User: A tryptophan is the most distinctive feature of this site, on a helix of the target, with a second tryptophan right beside it. The target is a cytidyltransferase-like domain-containing protein, and the binder is a 90-residue minibinder. Here are both sequences.

Target: MTRRVGYAAGAFDLFHIGHLNILKHARSACDHLIAGVVSDDMLRLTKGIEPVVPLAERLEIVRQIRYVDEVCAETVPDKLDVWWELRFDVFFKGDDWRGTEKGMRLEREFAAVGVEVVYFPYTVTTSSSQLRRALDALAG
Starting binder: MSEEEIEELLEEFDEILEKLAEYLEEHGDDVESEEFKELFERKYRQVEKIVKAIAGSSKRSEFFSEFMERYDDRHEEFNKLFRRFYRFLR

Predicted starting complex, target first:
Amino acid sequence: MTRRVGYAAGAFDLFHIGHLNILKHARSACDHLIAGVVSDDMLRLTKGIEPVVPLAERLEIVRQIRYVDEVCAETVPDKLDVWWELRFDVFFKGDDWRGTEKGMRLEREFAAVGVEVVYFPYTVTTSSSQLRRALDALAG
Amino acid sequence: MSEEEIEELLEEFDEILEKLAEYLEEHGDDVESEEFKELFERKYRQVEKIVKAIAGSSKRSEFFSEFMERYDDRHEEFNKLFRRFYRFLR
Repeated sequence: MTRRVGYAAGAFDLFHIGHLNILKHARSACDHLIAGVVSDDMLRLTKGIEPVVPLAERLEIVRQIRYVDEVCAETVPDKLDVWWELRFDVFFKGDDWRGTEKGMRLEREFAAVGVEVVYFPYTVTTSSSQLRRALDALAG
Repeated sequence: MSEEEIEELLEEFDEILEKLAEYLEEHGDDVESEEFKELFERKYRQVEKIVKAIAGSSKRSEFFSEFMERYDDRHEEFNKLFRRFYRFLR
């Protein structure tokens, strides 16, 4: 029996029910789920943010989630490079990329190497962005 | 990190991409070889070094834009060759 390996990445900062639901849905669509936790350096470069929880702690928290079979740090910007390292069969992405130029390019690149892109609904009521803004307001 | 140090990392990145492109032009039907895997691992680790170096720079926005432009240009050529040969090796 061939395992179907899935990959889902995120900051997973200030872990909340929205993160848990994403991982639960991803795991239901594969046999083995790798969760990529975006490094502090990558968040600084791509989002212009400092995570509240350091990478090592975010990795450990995500590693303990029962839907996650394996964790890794996501340390490079190109998803095809990540694929070369991890060789997953399914790439999970938020629904906000569906139909965009960037999303369609991703789909074409992954199709060339036999990877399916599966979009999950972006319907989170509590988010790390909301929590971070609240913490920033309190800190000053 | 100094601008000179970041430029050295970018030059080394370009050299690695050239070696990968040369490998694919000559041995494109063998992307599972130990030689290709080693070259790809070198590329991956070099990108990690560049990301760390740029993230620590006071000019990180400028350097990241330059890196991504360089990465997209060279990586797109690599991906064209890879997609052409990988598809036929399945």

What does the binder face there?

Model: The pair is Trp83 and Trp84 of the target. Around them lie acidic residues (Asp78, Asp81, Glu85, Glu109), a greasy patch that includes Leu45, Val76 and Pro77, and a few basic residues such as Arg87 and Arg105. The binder meets this surface mainly with its second and third helices and the loop before the second. Keep in mind that every structure and every effect we discuss is a computer prediction: none of these proteins has been made or tested.

User: Take the starting design as the parent. One variant carries Glu32Asn, in the loop before helix 2, and Lys43Leu, within helix 2. What happens?

Model: The predicted effect is strongly negative, so the parent stays. In the parent, binder Glu32 forms a salt bridge with target Arg87, and binder Lys43 forms one with target Asp81. Neither asparagine nor leucine carries a charge, so both ion pairs would be lost, which probably contributes. The variant's modelled placement is too uncertain to read new contacts from, and the two mutations can't be judged separately.

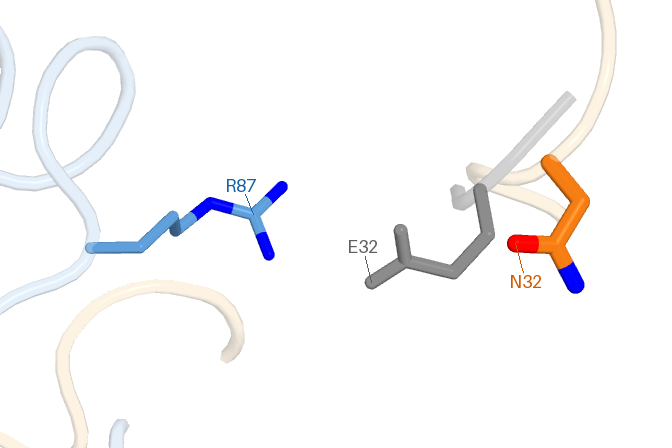
Glu32Asn, with the old side chain in gray, the new one in orange and target Arg87 in blue; the variant is laid onto the parent's pose. These views use one predicted model apiece and draw its polar contacts as dashes; the text counts only contacts that most of the models share.

User: From the same parent, what about Val47Trp in helix 2 together with Tyr71Asn and Tyr86Val in helix 3?

Model: This triple variant is predicted to destabilize the complex, and the parent is kept. Trp47 still packs against target Val76 and Pro77 and reaches Asp78 as well. The losses are on helix 3. Tyr71 had packed on Pro77 and Asp78 and hydrogen-bonded to Asp81, while Asn71 makes no lasting contact. Tyr86 had packed on Trp83 and Val113, and the smaller Val86 only grazes the two tryptophans. The lost aromatic contacts may outweigh what Trp47 gains, but the three mutations are not separated.

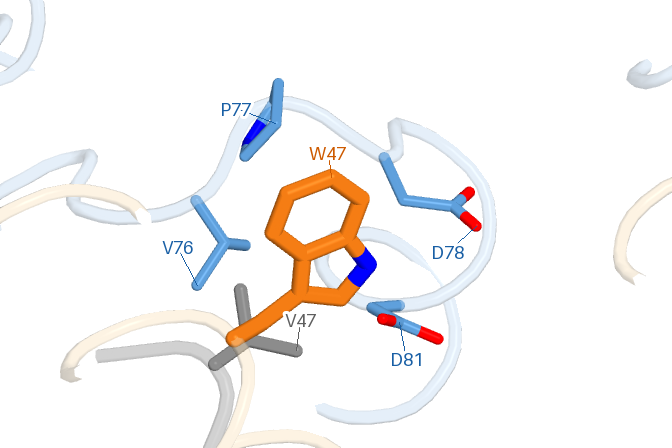
Val47Trp beside target residues Val76, Pro77, Asp78 and Asp81.

User: Now Phe40Tyr in helix 2, paired with Met68Gln in helix 3?

Model: The predicted effect is positive, and this variant becomes the new parent. Phe40 packs on target Asp81 and Trp84. Tyr40 keeps both contacts and adds a hydrogen bond to Asp81, a plausible benefit of putting a polar group on the ring next to an acid. Met68 had packed on Pro77, and Gln68 has no lasting contact, so that change brings no visible gain. Still, the pair was only tried together, and the credit can't be divided.

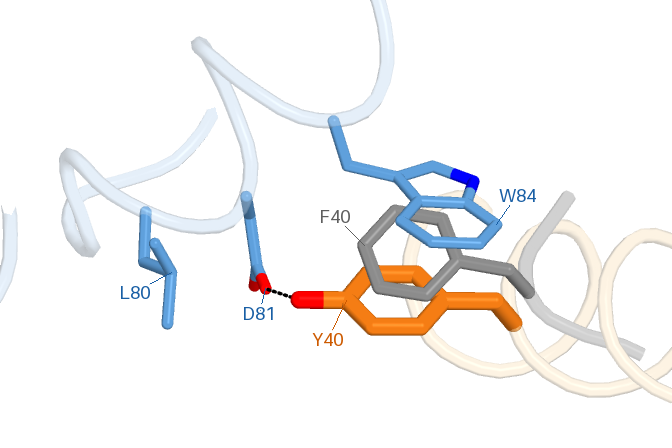
Phe40Tyr beside target residues Leu80, Asp81 and Trp84.

User: With Tyr40 and Gln68 in the parent, consider Tyr44Lys alone, one turn further along helix 2. Does a positive charge suit this acidic stretch?

Model: It is predicted to destabilize the complex, so the parent is unchanged. Tyr44 packs on target Val76, Asp81 and Glu85 at once. Lys44 does find a salt bridge with Glu85, but its contacts with Val76 and Asp81 disappear. The likely reason is that one ion pair doesn't repay the broad contact of an aromatic ring.

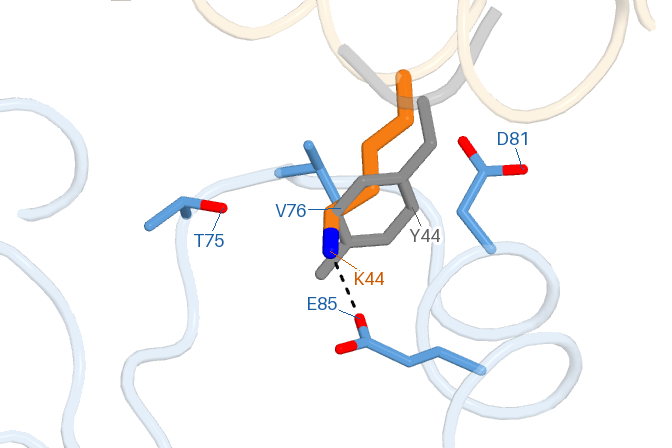
Tyr44Lys beside target residues Thr75, Val76, Asp81 and Glu85.

User: What do Ile54Leu, in helix 2, and His75Arg, in helix 3, do together?

Model: Almost nothing overall: the predicted effect is neutral, and the parent stays. Leu54 packs on target Leu45 just as Ile54 does, one greasy side chain replacing another of equal size. At position 75, the histidine packs on Asp78, while Arg75 packs on Asp78 and Pro77 and adds a salt bridge with Asp78. Elsewhere, binder Phe64 loses its packing on Leu45 and Thr46, which may offset that gain.

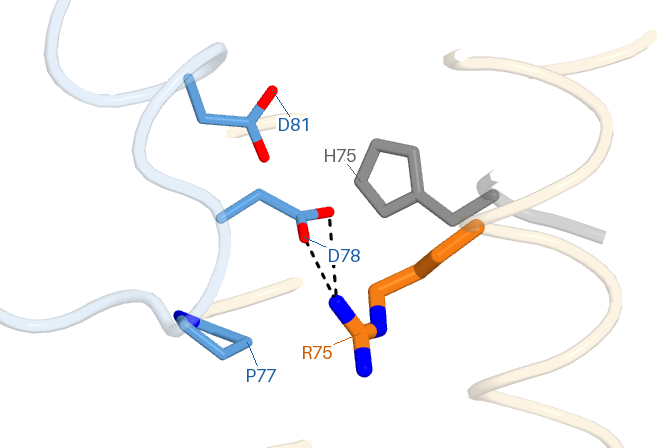
His75Arg beside target residues Pro77, Asp78 and Asp81.

User: And Glu32Asp in the loop, Val51Glu in helix 2 and His75Phe in helix 3, all at once?

Model: A large negative effect is predicted, and the parent is retained. In the parent, Val51 packs on target Asp41, Met42 and Leu45, while Glu32 holds Arg87. A glutamate at position 51 would put a negative charge into a partly greasy pocket that also contains an aspartate, a likely source of trouble. The variant has no reliable modelled placement, though, so the share of each mutation remains unknown.

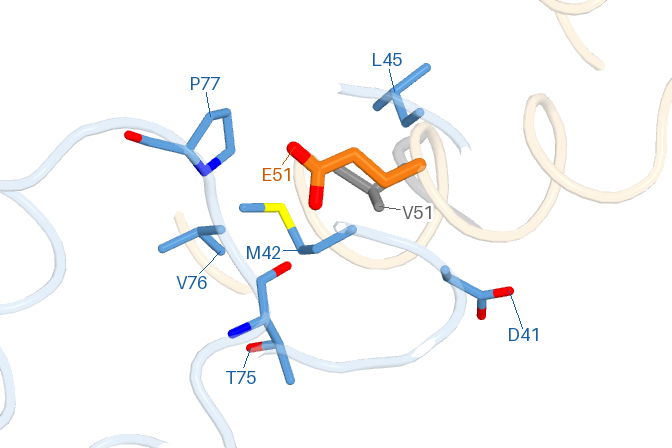
Val51Glu, laid onto the parent's pose, with target residues Asp41, Met42, Leu45, Thr75, Val76 and Pro77.

User: Position 32 could take something bulky. How does Glu32Trp fare with His75Asn and Arg90Leu, the last at the binder's C-terminal end?

Model: Badly: the variant is predicted to destabilize the complex by a wide margin, and the parent remains. Tryptophan has no charge with which to replace the Glu32 salt bridge to target Arg87, a probable part of the cost. His75 had packed on Asp78, and Arg90 made only marginal contact with Ala112 and Gly114. Again the predicted pose is too unsure to show what the new side chains do, and the three mutations stay entangled.

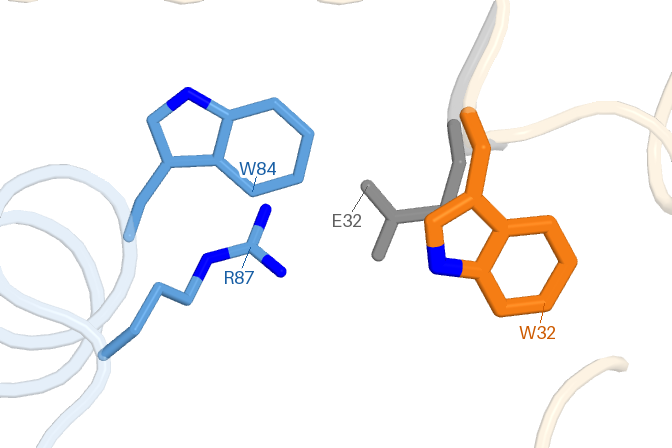
Glu32Trp, laid onto the parent's pose, with target residues Trp84 and Arg87.

User: Suppose Tyr44Lys is combined with His75Arg. Both put positive charge near target acids.

Model: The predicted effect is negative, and the parent holds. Both new side chains form salt bridges, Lys44 with target Glu85 and Arg75 with target Asp78. Yet Lys44 again gives up Tyr44's packing on Val76 and Asp81. Since Tyr44Lys alone is also unfavorable, that lost packing is the likelier cause, and the extra ion pair from Arg75 doesn't rescue it.

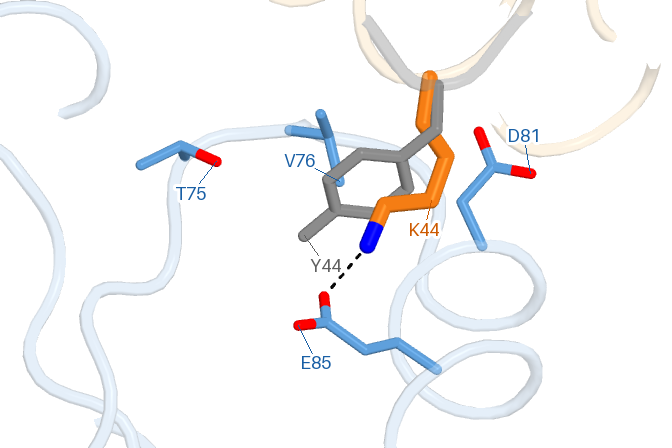
Tyr44Lys, from the variant that also carries His75Arg, beside target residues Thr75, Val76, Asp81 and Glu85.

User: What does reversing the charge do at helix 2, with Lys43Glu on its own?

Model: It is predicted to destabilize the complex greatly, leaving the parent in place. Lys43 forms a salt bridge with target Asp81. Glu43 would instead bring a negative charge towards that aspartate, and repulsion is the natural inference. The model no longer places the binder with confidence, so the new contacts can't be described, but here a single mutation accounts for the whole effect.

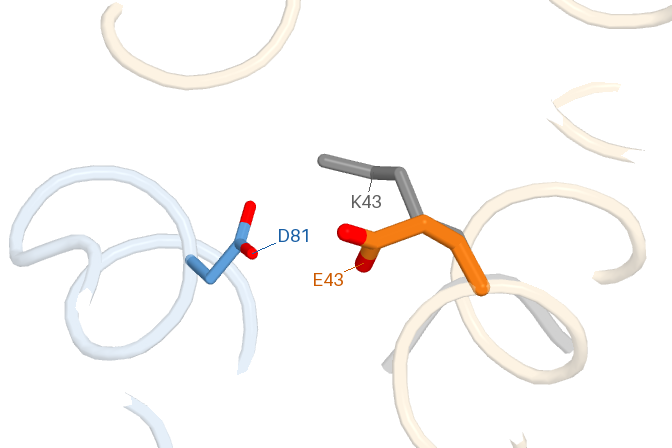
Lys43Glu, laid onto the parent's pose, with target Asp81.

User: How about Glu32Asp with Tyr40Leu?

Model: The predicted effect is negative, and large, so the parent is kept. Asp32 keeps the charge of Glu32 but is shorter, and its lasting contact with target Arg87 is gone. Leu40 still packs on Trp84 but loses both the packing and the hydrogen bond to Asp81. Binder Tyr71 picks up a hydrogen bond to Asp81, evidently not enough to compensate. From this variant alone, the blame can't be divided.

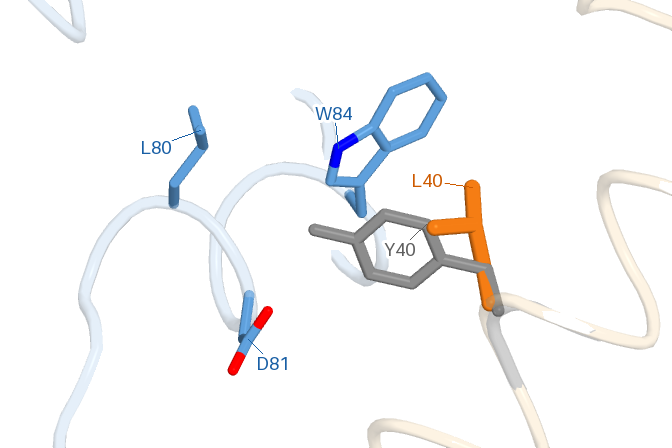
Tyr40Leu, from the variant that also carries Glu32Asp, beside target residues Leu80, Asp81 and Trp84.

User: Then separate them: Tyr40Leu alone?

Model: This one is also predicted to destabilize the complex, though less severely than the pair, and the parent stays. The change at position 40 is the same: Trp84 contact kept, Asp81 contact lost, with Tyr71 again bonding to Asp81. Leucine lacks the polar group and the ring, which fits the loss. The comparison also suggests that Glu32Asp adds a cost of its own, so length seems to matter at position 32 as well as charge.

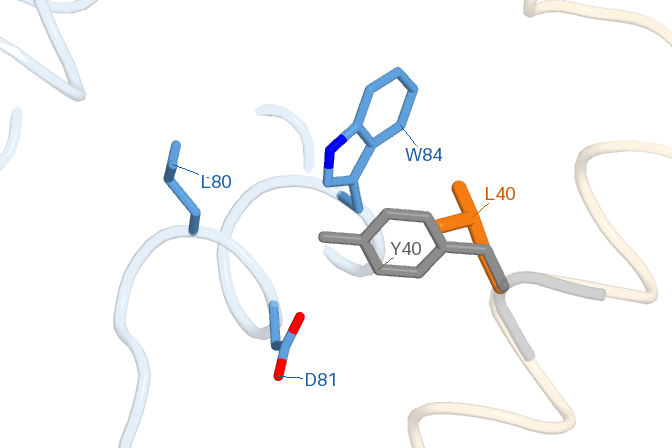
Tyr40Leu as a single mutation, beside target residues Leu80, Asp81 and Trp84.

User: What if Ile54Leu is joined by His75Phe and Tyr86Leu, both in helix 3?

Model: The complex is predicted to be less stable, and the parent is unchanged. Leu54 keeps its packing on target Leu45. Phe75 merely brushes Asp78 and Asp81, where His75 had packed on Asp78; an uncharged ring has little to offer an acid. Leu86 keeps Val113 but loses Trp83. Either helix 3 change could be responsible, or both.

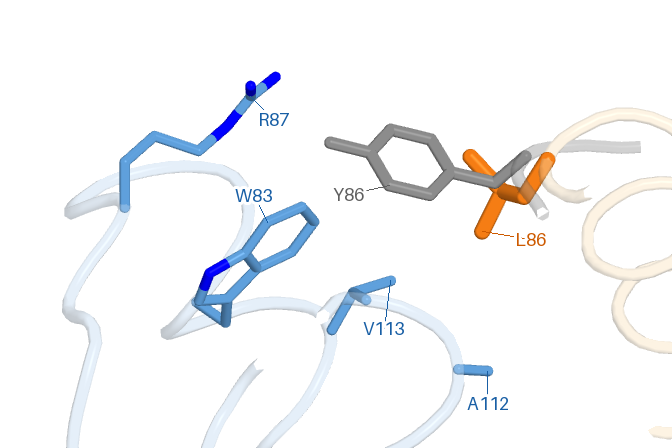
Tyr86Leu beside target residues Trp83, Arg87, Ala112 and Val113.

User: Let's return to Ile54Leu and His75Arg, this time with Leu20Met in helix 1.

Model: The predicted effect is positive, and the triple variant becomes the parent. Leu54 still packs on target Leu45, and Arg75 packs on Asp78 and forms a salt bridge with it. Position 20 has no lasting target contact before or after. Because the other two mutations together were neutral, Leu20Met seems to tip the balance, but the contacts don't show how.

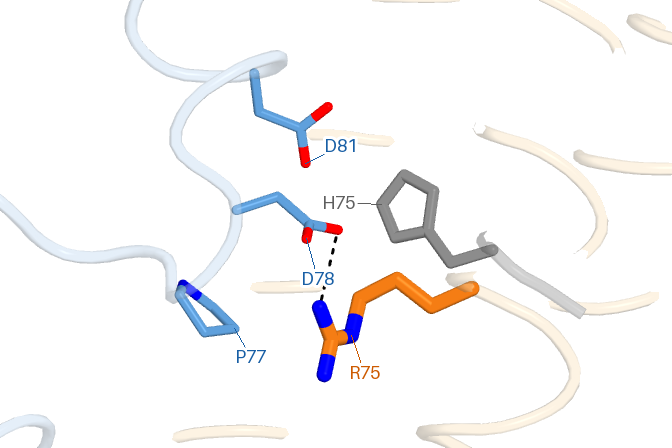
His75Arg, from the variant that also carries Leu20Met and Ile54Leu, beside target residues Pro77, Asp78 and Asp81.

User: On that new parent, try Lys52Tyr in helix 2 with Gln68Asn and Asn79Asp in helix 3.

Model: This is predicted to destabilize the complex, so the parent stands. Tyr52, like Lys52, makes only slight contact with target Asp41, and position 68 goes from slight contact with Leu45 to none. The clearer change is at 79: Asn79 hydrogen-bonds to Asp78 and packs on Leu80, whereas Asp79 loses both and ends up near Glu109. Like charges repel, so Asp79 is a reasonable suspect, though not an isolated one.

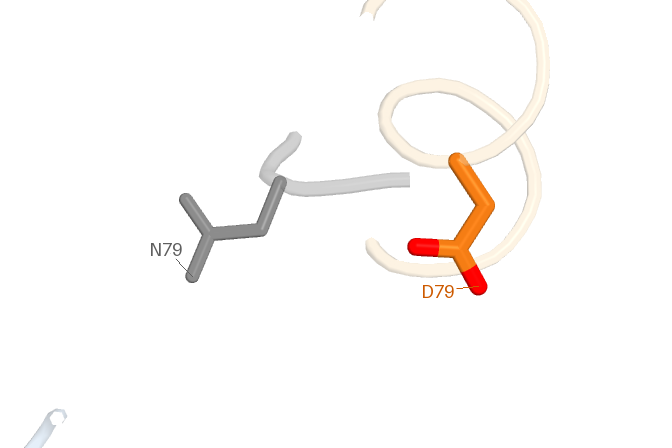
Asn79Asp, with the old binder laid onto the new pose; no target residue is close enough to be drawn.

User: And Phe36Met with Lys52Glu, both in helix 2?

Model: The predicted effect is negative, and the parent is retained. Phe36 packs on target Trp84, but Met36 makes no lasting contact. Glu52 now sits near Asp41, a pairing of like charges. Tyr40 also loses its hydrogen bond and packing with Asp81. A lost aromatic contact and a misplaced charge both fit the result, and the variant can't say which counts more.

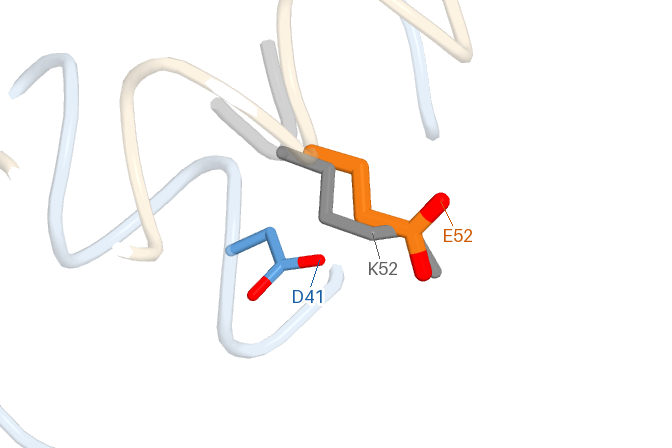
Lys52Glu beside target Asp41.

User: What does Tyr71Phe do by itself in helix 3?

Model: It is predicted to stabilize the complex, and it becomes the parent. Tyr71 was only lightly touching target Pro77, and Phe71 has no lasting contact at all. Binder Val47 regains packing on Pro77, while Lys37 loses Trp84. Perhaps the tyrosine's polar group was of little use here, but the contacts don't really explain the gain.

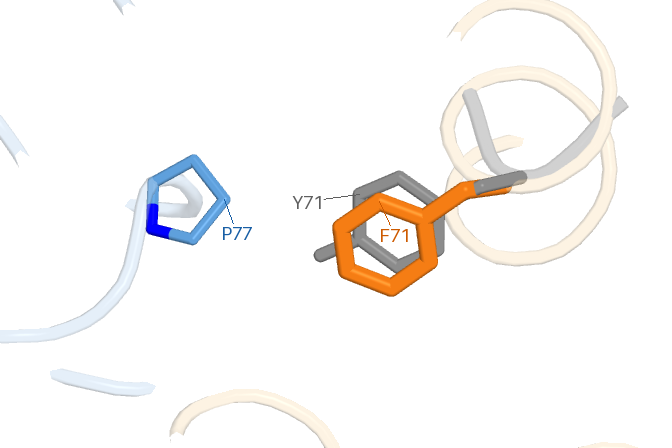
Tyr71Phe beside target Pro77.

User: So which design comes out best, and what does it carry?

Model: The last parent does. Relative to the start it has Leu20Met, Phe40Tyr, Ile54Leu, Met68Gln, Tyr71Phe and His75Arg, and it is predicted to be a far better binder, with a confidently modelled interface.

Final binder: MSEEEIEELLEEFDEILEKMAEYLEEHGDDVESEEFKELYERKYRQVEKIVKALAGSSKRSEFFSEFQERFDDRREEFNKLFRRFYRFLR

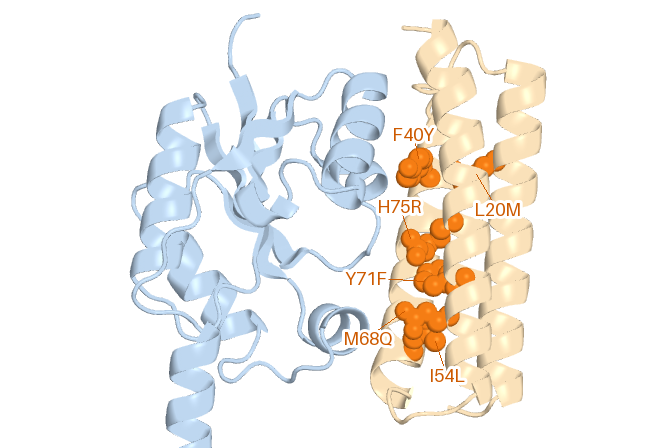
The whole final complex, with the target in pale blue, the binder in pale orange and the side chains that differ from the start as orange spheres.

User: What does this target want from a binder, then?

Model: The predictions favor charges matched one by one. Lys43 should stay positive opposite Asp81: glutamate alone is very costly there, and leucine appears only in a losing pair. Glu32 is best left to hold Arg87, since asparagine, aspartate and tryptophan all occur in strongly unfavorable combinations. Arginine at 75 suits Asp78, though its benefit is never isolated.

They also favor aromatic rings in helix 2. Position 40 wants a tyrosine, which serves both Trp84 and Asp81; leucine is worse. Position 44 wants its tyrosine too, as lysine loses packing even while gaining an ion pair. Phe36 on Trp84 and Tyr86 on Trp83 and Val113 look worth keeping, on weaker evidence from grouped mutations.

Near Leu45, greasy residues at 51 and 54 fit, and leucine and isoleucine seem interchangeable at 54. What to avoid is added negative charge facing the target's acids, clearly at 43 and probably at 51, 52 and 79. Lastly, the gains involving positions 20 and 71 are a reminder that contacts alone don't account for every predicted improvement.